# Nanobody design against a putative Bacillales lipoprotein

Target, a putative lipoprotein from Bacillales: MEVEEHYINVQKRIGDEAYYEDINVITDREQVQKVKQIINKIEWKIGVKLKMDRPADYRFTFQYTNPEVKEHERLYEIWLNPYKDRLQLIIDSESKYAIADKINSAELFEILTGEKLSDQ

Starting nanobody (VHH): EVQLLESGGGLVQPGGSLRLSCAASGRTFSDYNIGWFRQAPGKGREFVATIYSYNGRTYYGDSVKGRFTISRDNSKNTAYLQMNSLRAEDTAVYYCAASELFAFVPISEEVYDYWGQGTQVTVSS

## The site

The starting binder sat across target strand residues W79, Q88, Y97 and I99, and the loops around K45–R54 and N81–R86. Its CDR3 supplied nearly every contact, including backbone hydrogen bonds to target K51 and D53 and salt bridges to target K45 and R86. In CDR2, binder Y54 rested on target P82.

All structures and binding outcomes here were computed, not measured. Numbering is sequential along each chain rather than by an antibody scheme. Every mutation was made in the binder, on the best design so far, called the template.

## CDR3 positions 103 and 113

When we introduced D31E/A103F, predicted binding tightened, and the mutant became the template. Binder F103 kept alanine's backbone hydrogen bond to target D53 and its contacts with R54 and W79, and also reached P82. The ring probably filled space that a methyl group left open. CDR1 position 31 had no stable contact before or after, so F103 was the likelier cause, though it was not tested alone.

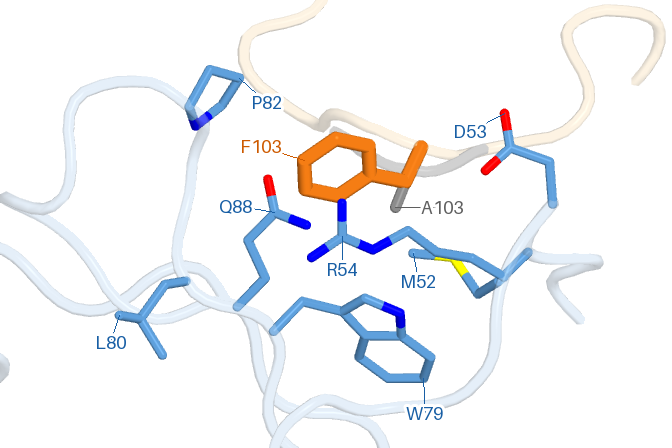
A103F, with the old side chain in gray, the new one in orange, and target residues including R54, W79 and P82 in blue. These views use one predicted model apiece and draw its polar contacts as dashes; only those that persist from model to model count as bonds in the text.

Carrying F104A/D113Q, the binder was predicted to bind better than the template, and both mutations were kept. Position 104 only grazed the target with either side chain. Position 113 exchanged a salt bridge to target K45 for a hydrogen bond to Y97. Binder E31 and S53 also gained contacts with target Y83, so the benefit may have been spread across the interface.

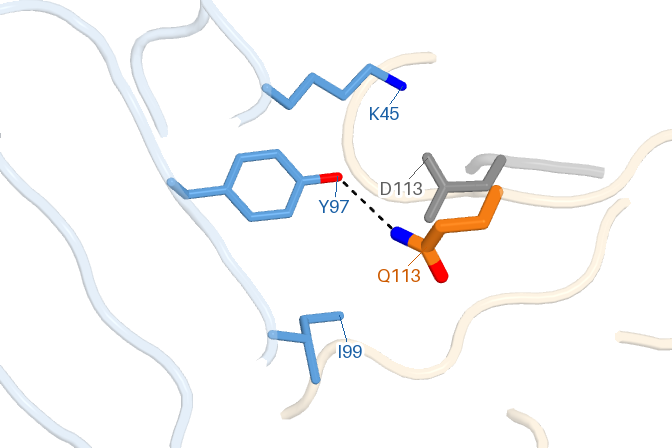
D113Q beside target K45, Y97 and I99.

The F103A/Q113V mutant's modelled grip was far looser than before, and it was dropped. Binder A103 kept its backbone bond but no longer reached target R54 or P82, while valine had no polar group to offer target Y97. Either loss could have contributed.

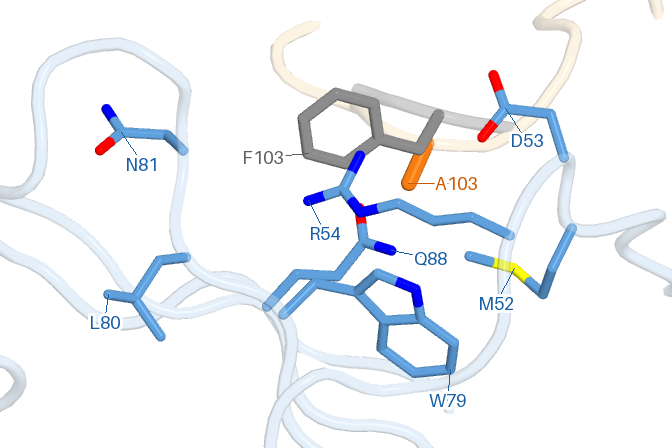
F103A beside target D53, R54 and W79.

## Target Y83 and the R86–I99 surface

The S53L/R57N mutant brought no predicted gain or loss, so the template stood. In CDR2, leucine gave up serine's hydrogen bond to target Y83, and position 57 had no lasting contact in either form. That hydrogen bond appeared dispensable here.

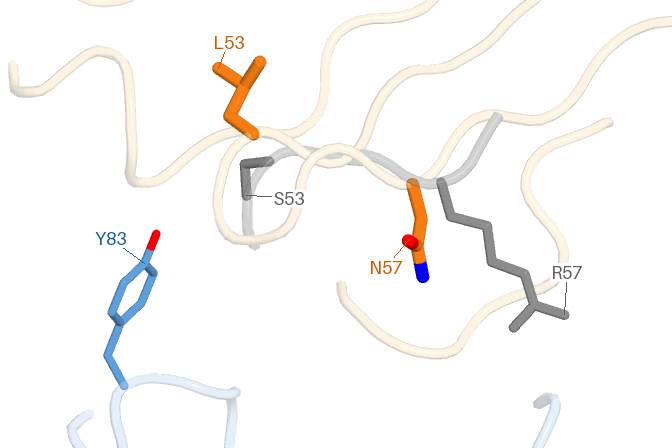
S53L/R57N with target Y83.

With E100I/V105S introduced, we saw tighter computed binding and took this as the new template. Binder E100 had formed a salt bridge with target R86, whereas isoleucine lay against both R86 and I99. Arginine has a hydrocarbon stem, which together with target I99 plausibly suited a nonpolar partner. Binder S105 lost valine's packing against target K51 but kept the backbone bond, and binder E31 gained a salt bridge to target K102.

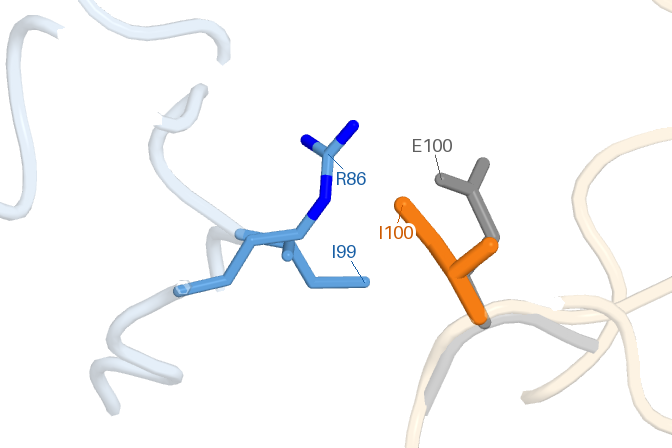
E100I beside target R86 and I99.

Carrying S53R/L101I, the binder was predicted to bind far worse, and neither mutation was kept. Binder R53 still engaged target Y83, now through packing and a backbone hydrogen bond. Binder L101 had nestled among target L50, Q88, Y97 and I99, and isoleucine lost the Q88 contact. Branching closer to the backbone may have fitted poorly, although the bulky arginine could also have been responsible.

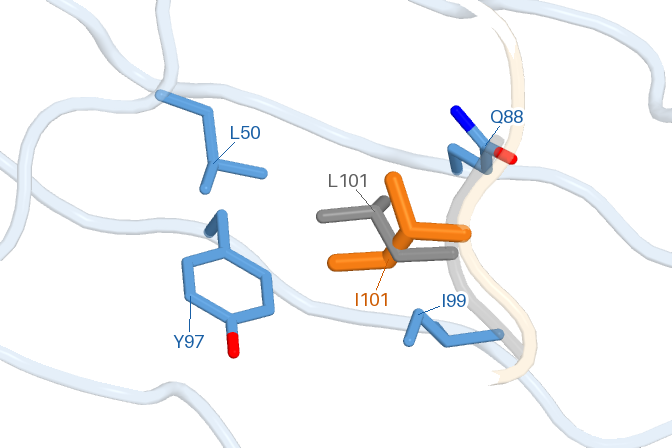
L101I among target L50, Q88, Y97 and I99.

The S30L/I100V mutant's predicted hold was looser than the template's, so it was set aside. Binder position 30, in CDR1, lost its backbone hydrogen bond to target Y83. The shorter valine at 100 still met target I99 but fell short of R86, which paired with binder E31 instead.

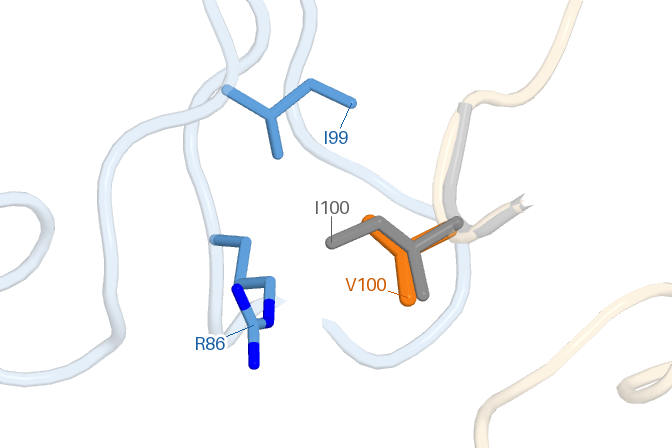
I100V beside target R86 and I99.

The I100V/E110S mutant came out level in predicted binding and was not adopted. Valine again lost target R86 to binder E31. At CDR3 position 110, serine gave up a salt bridge to target K45 but preserved the backbone bonds to K45 and Y97 and the contact with V48. This pointed to S30L as the previous mutant's problem, unless E110S was offsetting a cost of valine.

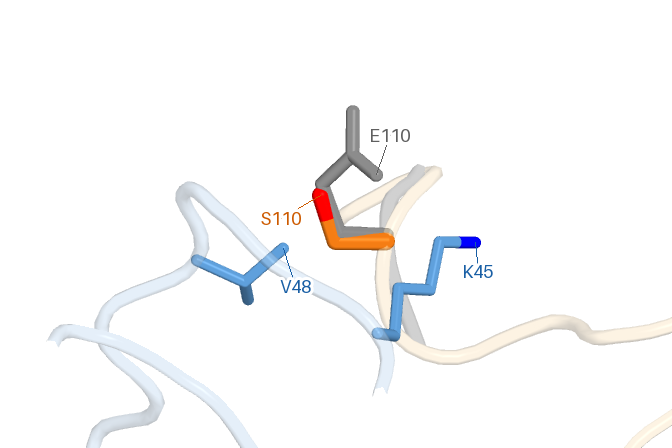
E110S beside target K45 and V48.

## Around target P82 and R86

Introducing Y54W/Y112E made predicted binding far looser, and the template was retained. Binder Y54 had lain against target P82 and Y83, while binder Y112 only brushed target K45. The mutant could not be placed reliably on the target, so no contacts showed whether the larger ring or the new charge was at fault.

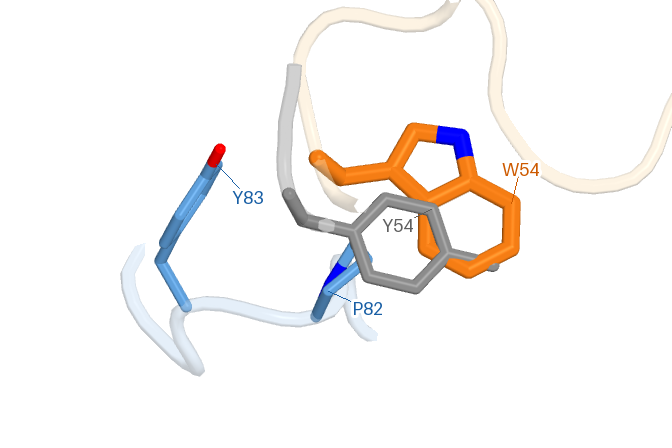
The Y54W site with target P82 and Y83.

With S53G/F103W, the binder was expected to bind about as well as the template, which stayed in place. Tryptophan retained phenylalanine's contacts, reached target M52 and donated a hydrogen bond to the backbone of target L80. Glycine lost the hydrogen bond to target Y83. Position 103 seemed to have room for a larger aromatic, but the extra contacts brought no net gain in this pairing.

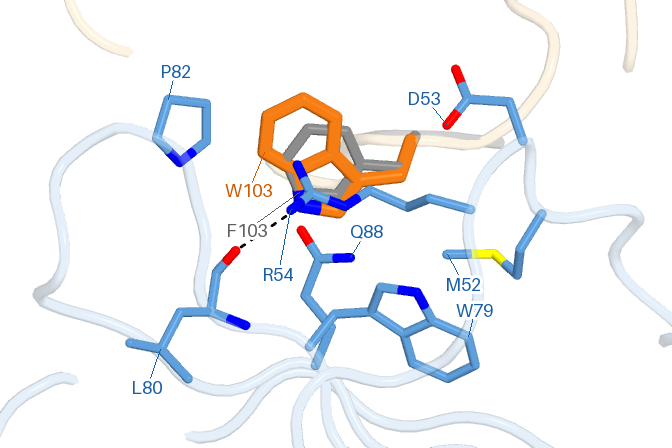
F103W among target M52, R54, W79, L80 and P82.

The E31D/I100E mutant's computed grip was looser than before, and it was discarded. Glutamate at 100 restored the salt bridge to target R86 and still touched I99. The shorter aspartate at 31 escaped the nearby negative charge of target D85 but lost the salt bridge to target K102. Reduced reach at 31, the cost of stripping water from a charge at 100, or both could explain the result.

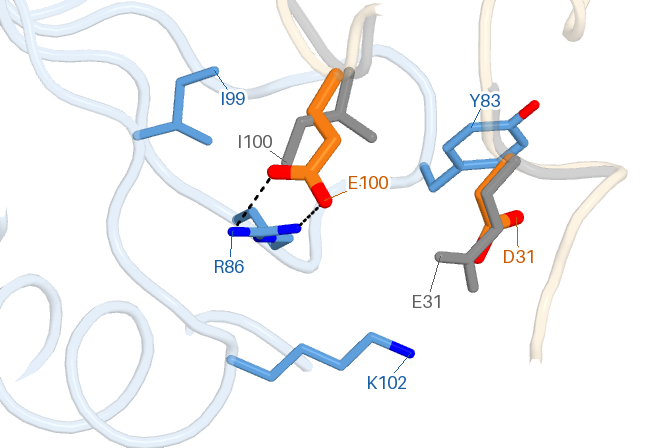
E31D/I100E with target Y83, R86, I99 and K102.

The Y54N/I100L mutant was a keeper, predicted to bind better, and became the template. Both positions kept their partners: target P82 and Y83 for N54, and target R86 and I99 for L100. Those contacts alone did not explain the gain. Binder E31 added a salt bridge to target R86 and binder S53 a backbone bond to target Y83, suggesting that the loops had settled a little differently.

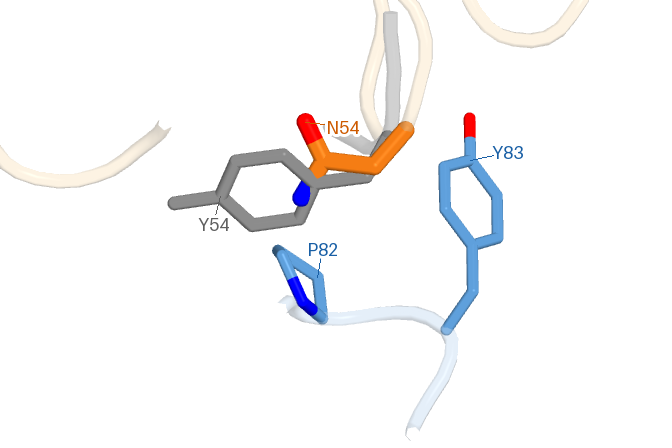
Y54N beside target P82 and Y83.

When we introduced N54G/F103L, modelled binding loosened, so the template stood. Glycine lost the contact with target P82 and the backbone bond to Y83. Leucine at 103 held target R54 and W79 but, like alanine earlier, missed P82. Both mutations thus withdrew from the same target loop, a plausible reason for the decline.

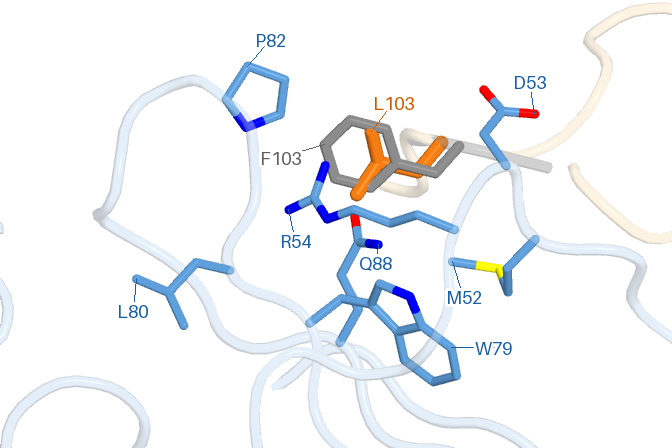
F103L beside target R54, W79 and P82.

## CDR3 positions 100 to 102

Carrying L100P/L101I, the binder fared far worse in predicted binding and was dropped. Proline lost target R86 and only skimmed I99, and isoleucine at 101 again lost target Q88. Proline's rigid backbone may also have distorted CDR3. L101I had now appeared in two large losses, though never alone.

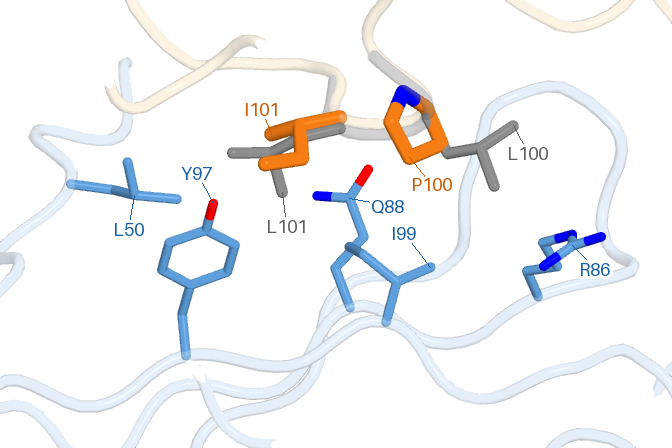
L100P/L101I among target L50, R86, Q88, Y97 and I99.

The L100D/Q113M mutant's expected grip was looser than the template's, and it was not kept. Aspartate formed a salt bridge with target R86 while binder E31 lost its own, so the two acids may have competed. Methionine lay against target Y97 and I99 but did not replace glutamine's hydrogen bond.

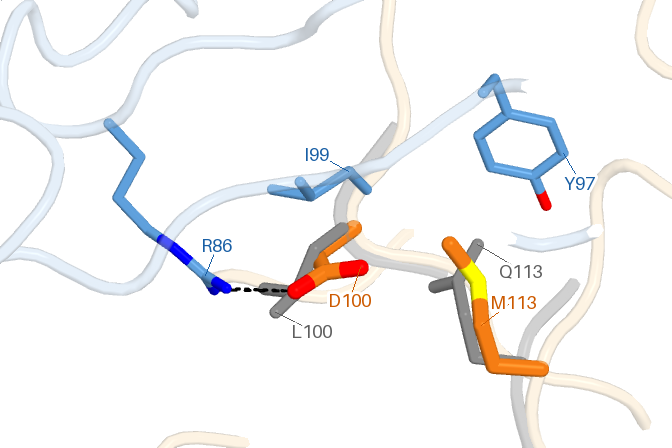
L100D/Q113M with target R86, Y97 and I99.

The F102N/Y112W mutant was one to drop, with far worse predicted binding. Binder F102 had covered target N81, P82 and Y83, and binder Y112 had made a backbone hydrogen bond to target K45. No dependable model of the complex emerged, so the loss could not be assigned to either mutation.

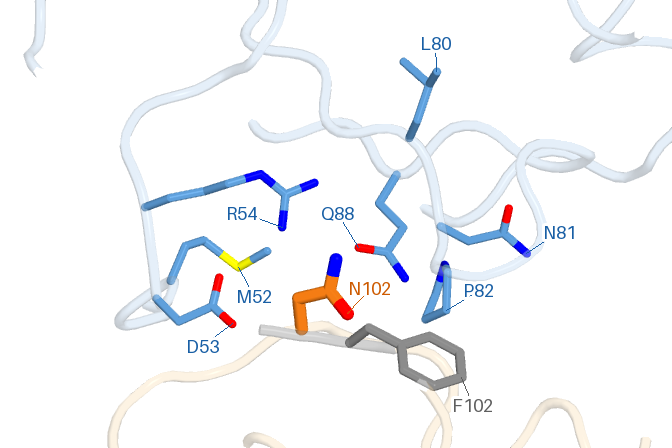
The F102N site with target N81, P82 and Q88.

Introducing N54L/F102V gave far looser computed binding, and the template was unchanged. Leucine at 54 still touched target P82 and Y83 but lost the backbone bond to Y83. Valine at 102 kept its backbone bond to target Q88 yet no longer reached Y83, and binder S53 lost its bonds to that tyrosine too. This broad retreat from target Y83 was the likely cause.

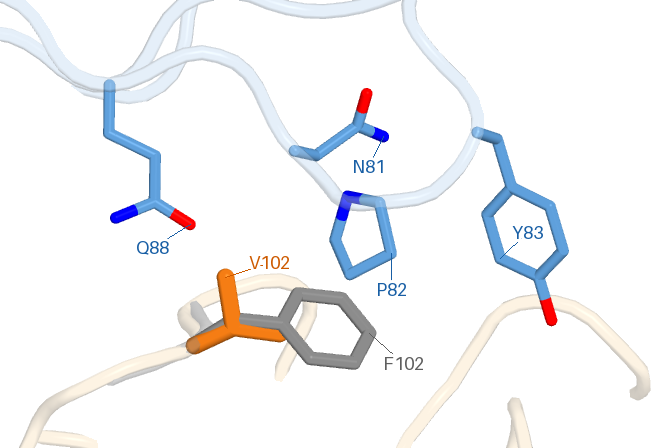
F102V beside target N81, P82, Y83 and Q88.

## The whole interface

The best design was the template established by Y54N/I100L. Relative to the start it carried D31E/Y54N/E100L/A103F/F104A/V105S/D113Q, and it was predicted to bind far better, with a confidently modelled interface.

Final sequence: EVQLLESGGGLVQPGGSLRLSCAASGRTFSEYNIGWFRQAPGKGREFVATIYSNNGRTYYGDSVKGRFTISRDNSKNTAYLQMNSLRAEDTAVYYCAASLLFFASPISEEVYQYWGQGTQVTVSS

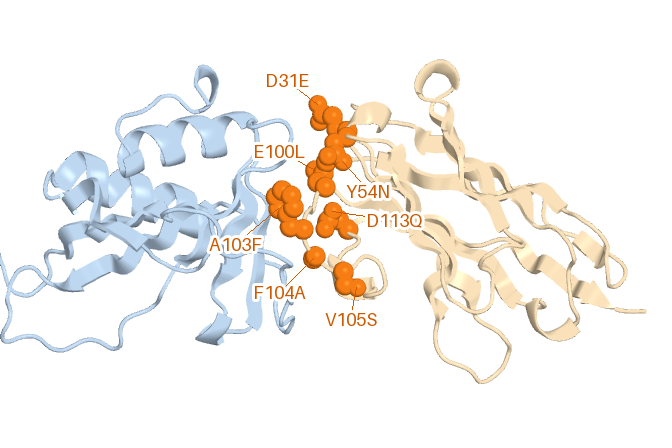
The final complex, with the target in pale blue, the binder in pale orange and side chains that differ from the start as orange spheres.

The predictions favored a hydrophobic run at binder positions 100 to 103. That meant leucine at 100 against target R86 and I99, leucine at 101 among target L50, Q88, Y97 and I99, phenylalanine at 102 over target N81–Y83, and an aromatic at 103 large enough to span target R54, W79 and P82. Around this core they favored polar binder residues: E31 reaching target R86 and K102, N54 beside target Y83, and Q113 hydrogen bonding to target Y97.

Because mutations came in pairs, the cautions are inferences. The predictions disfavored an acid or proline at binder position 100, isoleucine at 101, nonaromatic residues at 102 or 103, glycine, leucine or tryptophan at 54, and nonpolar residues at 113. Overall, they favored nonpolar packing at the center of this site, with charge pairing supplied from its edge.